The target was a response regulatory domain-containing protein from Leptospira, and the sequence used may cover only part of the full protein. The site lay mostly on its loops, where small polar residues sat alongside a hydrophobic stretch of methionine, valine, leucine and proline. The binder was a nanobody (VHH), numbered here sequentially along its chain. All structures and outcomes below came from prediction, and no affinity was measured.

Target sequence: MKVLVLDSGATVRKIISSFFPSEDFQIVEAATAKEGLDLAFQESFDLITIGMVLPDADGFSVCKIIRGSLRDKKSSACKDSKIYLITSGDIDSNRDKAIEFGFDGIYPKPSGIEEFKAVIEKIIELAYGQENTTHVVSQDHKKIAIVDDSELNLLLLGKILKKNGFQVQAFTEGKKALEFLLSTDMEISHIFTDWVMPDFSGEEFVEAMRKQNRFDSIPIAVITGLEENEGISISKLPKNVQILHKPYSERSILEYIQKN

Starting nanobody: QVQLVESGGGLVQAGGSLRLSCAASGFTSGILMMRWYRQAPGKEREWVAAIEWDDGETYYADSVKGRFTISRDNAKNTVYLQMNSLKPEDTAVYYCNVIEDNGEDGPNGYWGQGTQVTVSA

A model of the two together, with the target as the first chain:
């Protein structure tokens, strides 16, 4: 496992680096956004930790460039890396922006050594964890369709799913998703759909899917910011359809897939 | 109310030197970092140098390494930029920036009004 630790604080970098077992991890440290980006475009890293405040930029800008910006018309070597924001700023107010900019998680910059250790151990488990998921997930029947009229939302959810070994079929229109599903021999294991979409709503998509008996076994997750009393009744949802409320996390997506 | 007072700008011939100062006041927490940026006419603002307040670690843009030195006086909450071997391309408005050590959102902090540096050929 190769790790890039990007933080302006030398002490913070040393603390973070000390929690990676040296036998299993190669650590590269960087203090500035320029150094970190040069490394991320030159070499591949499995894991990147980024501090919010850097001498020459902010951590959001660095992540955005790594994830999808071009540098001299080239993608970074780390476009699909696990990237975590470590910040002394407020976690709740920054969570949505961190997801938007392509972070896999946001964690507080703790004042205590035990909290730092817990954060790093969790990050290692997510990136290095070899339980029954690493080989099975990447090669198995886990093909997932995602439907959302927002290309940004498709990009964000698609990144989560692809990093966890799923093949993704993304659609900006429910009608095109339905046409694909009706015509394909591909076995889709899960479907994620937005509820509110122009022209062909998530409700219409779910209803059409459940008119086809062959699709009844495919679990559908409705991703919505609506509360239950604002237009979605759980008791009125078809079989094997669940609501996932925004904001979602990688953990909540994976837990849903595991249960269904 | 956070205030930044910049001084030391002016007109100088190429090869000359200037020393910029920026005094910070009105913050309720300590200083995390102070930075210098510059903006030439018709160009985007660019980072020049930074100093971490606690340990004094310094950082420089490649275009100024070896010519500019950032330093601080913790007792006066003041950052300095010693600019040596100045070139016409160093002509810009120089901005001071401070980041408070208070756990606030966003890394941008507070900005000064800027001081003009003009380097004649």
């Amino acid at each position: 496992m190769k790790v890039l630790v990007l933080d302006s604080g030398a002490t913070v970098r040393k603390i973070i680096s000390s929690f990676f077992p040296s036998e299993d991890f190669q650590i590269v440290e960087a203090a500035t956004a320029k150094e970190g980006l040069d490394l991320a475009f030159q070499e591949s890293f499995d894991l990147i930790t980024i501090g919010m405040v850097l001498p020459d930029a902010d951590g959001f800008s660095v992540c955005k460039i790594i994830r999808g910006s071009l540098r001299d018309k080239k993608s970074s070597a780390c476009k699909d890396s696990k990237i975590y924001l470590i910040t002394s700023g407020d976690i709740d107010s920054n969570r949505d922006k961190a997801i938007e900019f392509g972070f896999d998680g946001i964690y507080p910059k703790p004042s205590g050594i035990e909290e730092f250790k817990a954060v790093i151990e969790k990050i290692i488990e997510l990136a290095y964890g070899q339980e029954n998921t690493t080989h099975v997930v990447s090669q198995d029947h886990k093909k997932i369709a995602i439907v959302d009229d927002s290309e940004l939302n498709l990009l964000l959810l698609g990144k989560i799913l692809k990093k966890n070994g799923f093949q993704v079929q993304a659609f900006t229109e429910g009608k095109k998703a339905l046409e694909f599903l009706l015509s394909t021999d591909m076995e889709i294991s899960h479907i994620f759909t937005d509820w509110v979409m122009p022209d062909f709503s998530g409700e219409e998509f779910v209803e059409a899917m459940r008119k086809q008996n062959r699709f009844d076994s495919i679990p559908i997750a409705v991703i919505t910011g609506l509360e239950e009393n604002e237009g979605i009744s759980i008791s009125k949802l078809p079989k094997n359809v669940q609501i996932l409320h925004k904001p979602y996390s990688e953990r909540s997506i994976l837990e849903y897939i595991q249960k269904n | 109310q956070v205030q930044l007072v910049e001084s030391g700008g002016g007109l100088v011939q190429a090869g000359g030197s200037l020393r910029l100062s920026c005094a910070a006041s009105g913050f309720t927490s300590g200083i995390l970092m102070m930075r210098w940026y510059r903006q030439a006419p018709g160009k985007e603002r660019e980072w020049v140098a930074a100093i971490e307040w606690d340990d004094g670690e310094t950082y420089y843009a490649d275009s100024v390494k070896g010519r500019f030195t950032i330093s601080r006086d913790n007792a006066k909450n003041t950052v300095y930029l010693q600019m040596n071997s100045l070139k016409p391309e160093d002509t810009a408005v120089y901005y001071c920036n401070v980041i408070e050590d208070n756990g606030e959102d966003g890394p941008n902090g507070y900005w000064g009004q800027g001081t003009q540096v003009t380097v004649s050929a």

In the starting model, the nanobody gathered around target residues M52 to D56. Its L32 and M33 (CDR1) and I99 (CDR3) lay against target V53, while M33, R35, W47, A50 and Y59 surrounded target P55. Binder R35 and W47 also hydrogen-bonded to the backbone of this loop, and binder E52 and Y59 reached target S8. This design served as the current lead when the swaps began.

## Mutant 1: D105P

The D105P swap in CDR3 was logged as likely looser-binding than the current lead. Binder D105 had only grazed target G89, and with proline there the complex could not be modelled reliably. So faint a contact hardly explained the loss. Proline restricts the backbone and lacks an amide hydrogen, so it may have disturbed the shape of CDR3. The swap was dropped.

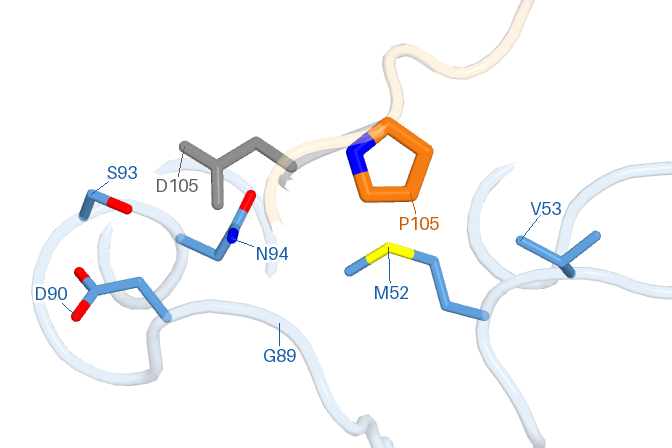
D105P near target G89, D90 and S93, with the old side chain in gray, the new one in orange and target residues in blue. In every panel, a dashed line is a polar contact in that particular model; the description keeps to bonds found in a majority of the models.

## Mutant 2: Y59I

With Y59I in CDR2, predicted binding got worse. Binder Y59 had hydrogen-bonded to the backbone of target S8 and rested against T32 and P55, whereas the mutant found no dependable placement. Isoleucine removed both the hydroxyl and the flat ring, so this swap alone could not show which mattered. Y59 stayed.

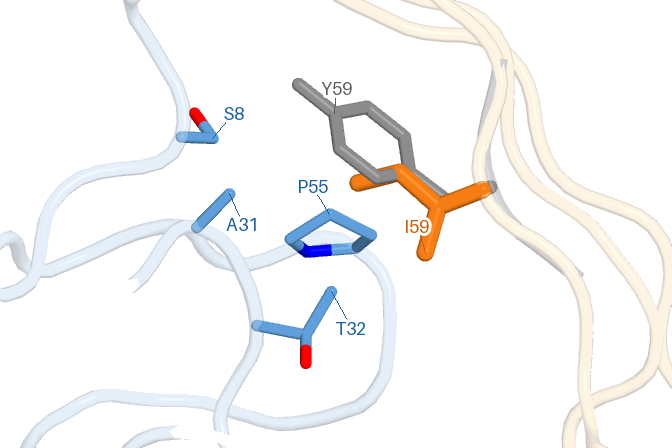
Y59I laid onto the earlier design's pose, beside target S8, A31, T32 and P55.

## Mutant 3: L32I

The computed verdict on L32I in CDR1 was improved binding. Binder L32 had sat against target V53, which isoleucine only brushed, so the local contact did not account for the gain.

Elsewhere, binder R35 gained a hydrogen bond to the backbone of target P55, Y59 settled against target S8, and the backbone of E104 bonded to target S93. Binder E52 lost its close fit against S8, Y59 left target T32, and the salt bridge from binder D62 to target K34 disappeared. The change in side-chain shape may have let the nanobody seat itself a little differently. This mutant became the current lead.

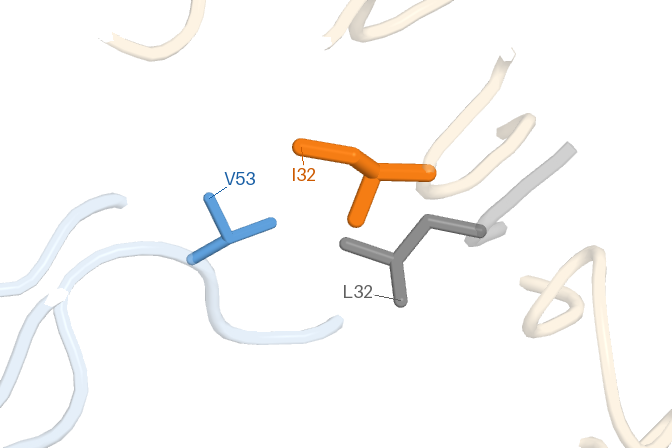
L32I beside target V53.

## Mutant 4: M33L

Modelled binding under M33L in CDR1 was severely impaired. Binder M33 had stretched along target V53, L54 and P55, and the leucine version yielded no trustworthy complex. Both residues are hydrophobic, which suggested that shape was the issue: a flexible, unbranched methionine can follow a surface that a shorter, forked leucine may not. M33 was retained.

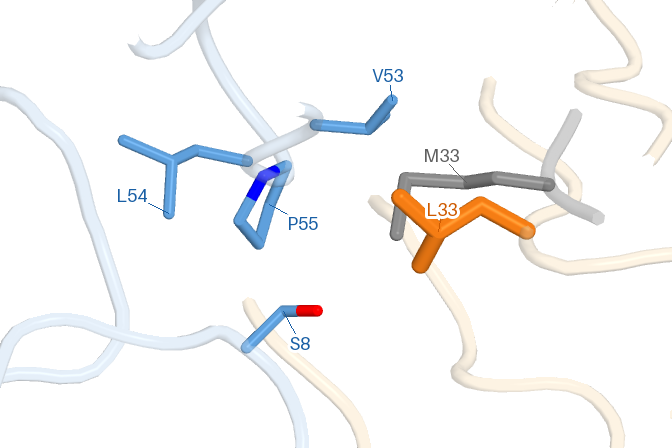
M33L with target S8, V53, L54 and P55.

## Mutant 5: P107I

Bearing P107I in CDR3, the nanobody was predicted to bind much less strongly. In the current lead, P107 had nestled against target M52 and V53, but the mutant's position on the target was uncertain. Isoleucine kept the nonpolar character, so the loss probably reflected proline's compact ring or its hold on the CDR3 backbone. The swap was discarded.

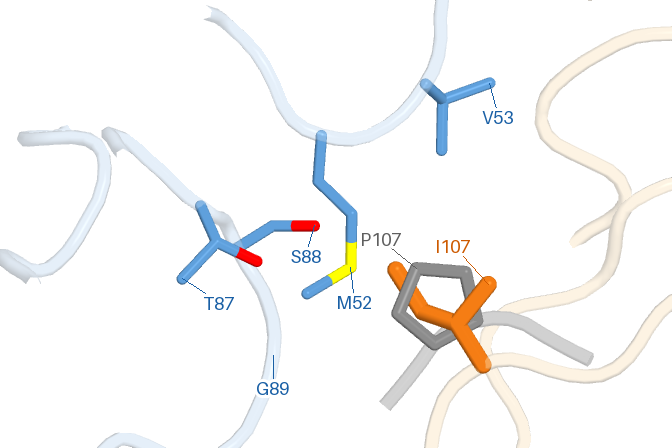
P107I laid onto the earlier design's pose, near target M52, V53 and T87 to G89.

## Mutant 6: Y59F

Y59F was expected to strengthen the complex. Removing the hydroxyl from this CDR2 residue cost the hydrogen bond to the backbone of target S8, but the ring still lay against S8 and P55. Binder E52 regained its fit against S8, and binder E57 formed a hydrogen bond to the backbone of target A10.

Read alongside Y59I, this suggested that the ring was the useful part of tyrosine. Losing the hydroxyl may have let CDR2 settle closer. This mutant, carrying L32I and Y59F, became the current lead.

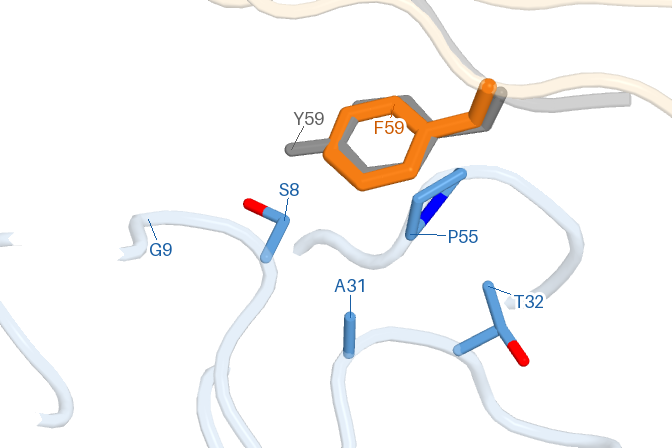
Y59F among target S8, G9, A31, T32 and P55.

## Mutant 7: F59M

F59M went down as likely far looser-binding than the current lead. The contacts of binder F59 with target S8 and P55 gave way to a complex with no reliable arrangement. Methionine, like isoleucine, is hydrophobic but has no flat face. Aromatic rings often stack well against proline, a plausible reason for the preference here. F59 stayed.

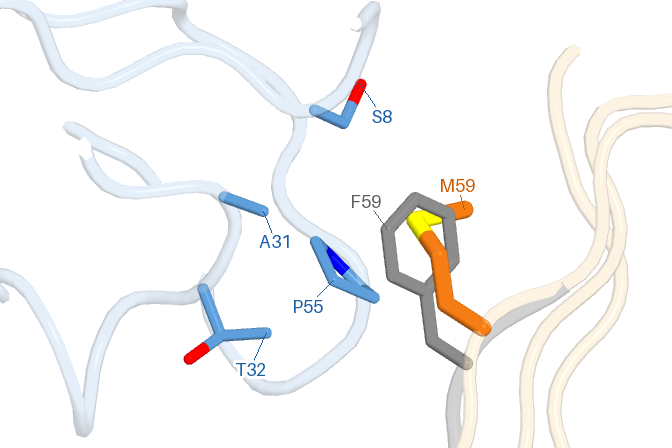
F59M with target S8, A31, T32 and P55.

## Mutant 8: I32S

When it came to I32S in CDR1, predicted binding stayed about where it was. Binder I32 had rested against target V53 in the current lead, while serine made no consistent contact. Meanwhile, binder E57 gained a salt bridge with target R13, F59 reached target A31, and the backbone of D101 hydrogen-bonded to target S88.

These gains may have offset the loss, and a hydrophobic contact from position 32 appeared dispensable. With no net benefit, the swap was not carried forward.

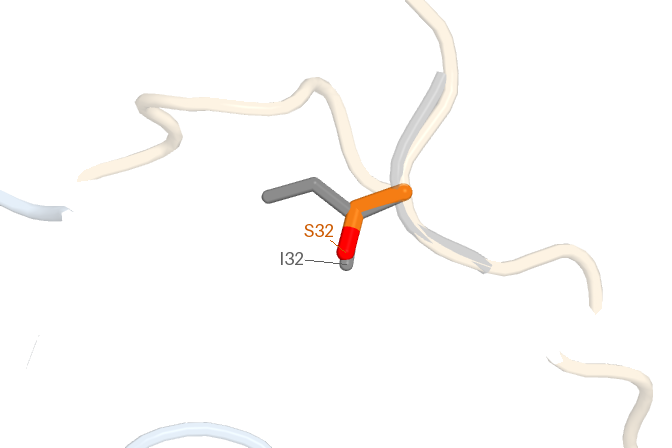
I32S with the old binder laid onto the new pose, where no target residue is close enough to be drawn.

## Mutant 9: P107W

The predicted verdict on P107W was greatly reduced binding. Where binder P107 had met target M52 and V53, tryptophan left the model without a credible binding arrangement. Both replacements tried here were bulkier than proline and freed the backbone, so crowding and a loss of CDR3 shape remained equally possible explanations. P107 was kept.

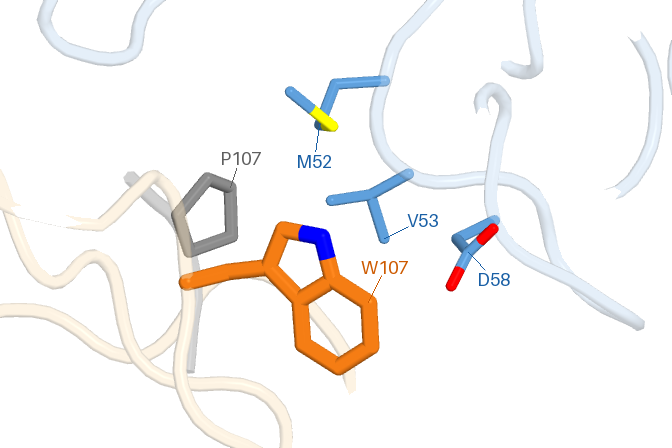
P107W near target M52, V53 and D58.

## Mutant 10: A50N

Computed binding under A50N in CDR2 was badly impaired. The methyl group of binder A50 had sat against target P55, and the asparagine mutant could not be placed with any certainty. A larger, polar amide probably fitted poorly in this enclosed spot, facing a proline ring that offered it no hydrogen-bond partner. The swap was dropped.

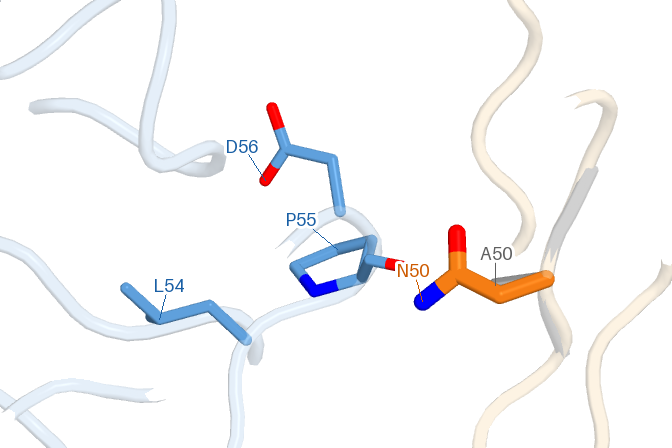
A50N laid onto the earlier design's pose, next to target L54, P55 and D56.

## Mutant 11: E52H

Carrying E52H in CDR2, the nanobody was predicted to bind with about the same strength. Binder E52 had hydrogen-bonded to target S8 and lain against it, but it also held a negative charge close to target D7. Histidine removed that like-charge pairing, yet lost the hydrogen bond and only skimmed S8. The two effects may have cancelled, and the current lead was unchanged.

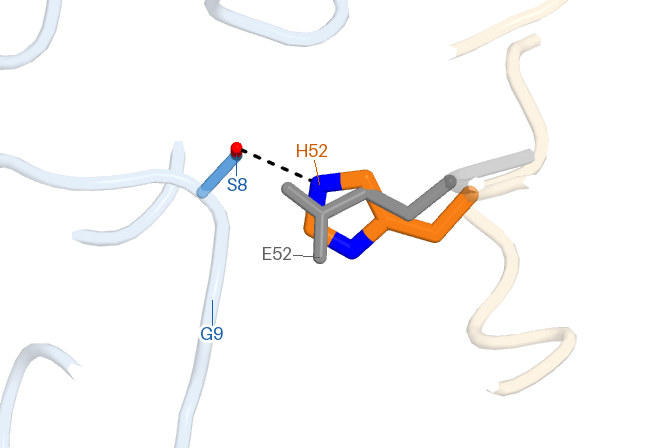
E52H beside target S8 and G9.

## Mutant 12: E57F

E57F in CDR2 was expected to weaken the complex considerably. Binder E57 had hydrogen-bonded to the backbone of target A10, and no convincing complex emerged with phenylalanine. The ring could not replace that bond, and it also removed a negative charge that may have suited nearby target R13. E57 stayed.

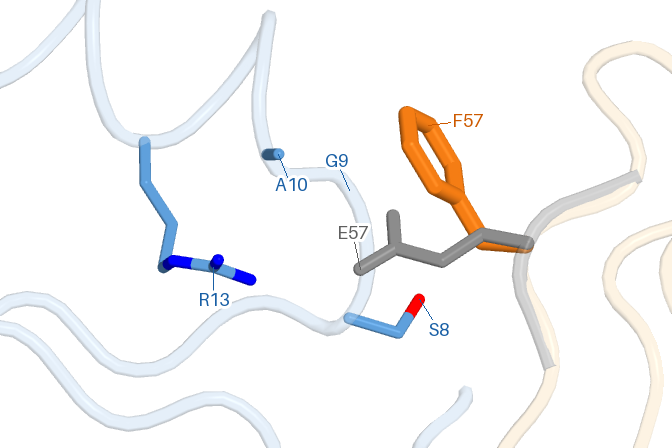
E57F laid onto the earlier design's pose, near target S8, G9, A10 and R13.

## Mutant 13: E52R

E52R was logged as likely tighter-binding than the current lead. Arginine kept the hydrogen bond and close contact that binder E52 had made with target S8, and extended that contact to G9. The like-charge pairing with target D7 was gone, though no salt bridge appeared in its place. Unlike histidine, arginine seemed to relieve the repulsion without giving up S8. This mutant became the current lead.

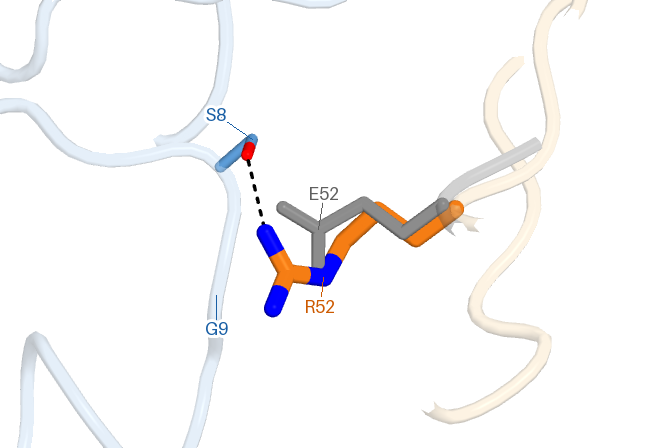
E52R alongside target S8 and G9.

## Mutant 14: R52D

With R52D, modelled binding got much worse. Binder R52 had hydrogen-bonded to target S8 and covered S8 and G9, whereas aspartate held no lasting contact with the target. It was probably too short to reach S8, and it returned a negative charge to the neighborhood of target D7. R52 was retained.

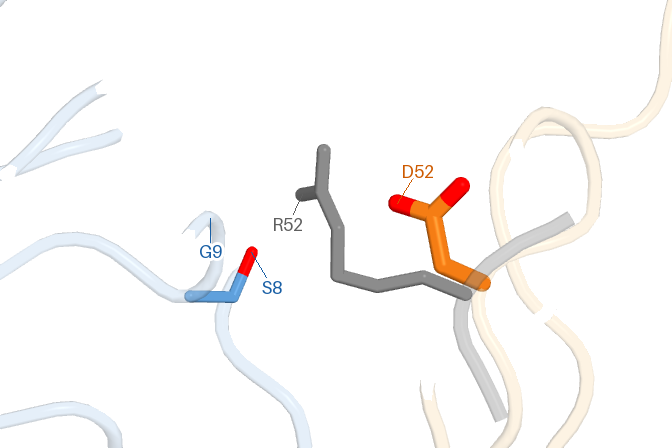
R52D near target S8 and G9.

## The final design

The best design overall was mutant 13, which carried L32I, Y59F and E52R. It was predicted to bind far better than the starting nanobody, although confidence in its modelled interface was only moderate.

Final nanobody: QVQLVESGGGLVQAGGSLRLSCAASGFTSGIIMMRWYRQAPGKEREWVAAIRWDDGETFYADSVKGRFTISRDNAKNTVYLQMNSLKPEDTAVYYCNVIEDNGEDGPNGYWGQGTQVTVSA

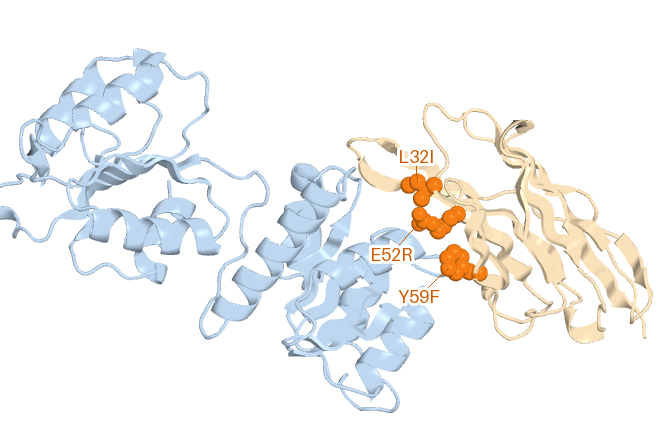
The whole final complex, with the target in pale blue, the binder in pale orange and the side chains that differ from the start as orange spheres.

## What the predictions favored

The predictions favored a close nonpolar fit around target M52 to P55. That meant flexible methionine at binder position 33, small alanine at 50, an aromatic ring at 59 (phenylalanine over tyrosine) and proline at 107. Binder R35 and W47 supplied hydrogen bonds to this loop's backbone and I99 covered V53, though these positions were never varied. Position 32 was more forgiving, with isoleucine preferred to leucine and serine doing about as well as isoleucine.

At target S8 to A10, the models favored polar side chains with reach: arginine at binder position 52, bonding to S8 without repelling D7, and glutamate at 57, bonding to the A10 backbone.

The choices to avoid were aspartate at binder position 52, phenylalanine at 57, asparagine at 50, leucine at 33, non-aromatic side chains at 59, bulkier residues at 107 and proline at 105. Across the hydrophobic contacts, shape appeared to matter as much as nonpolar character.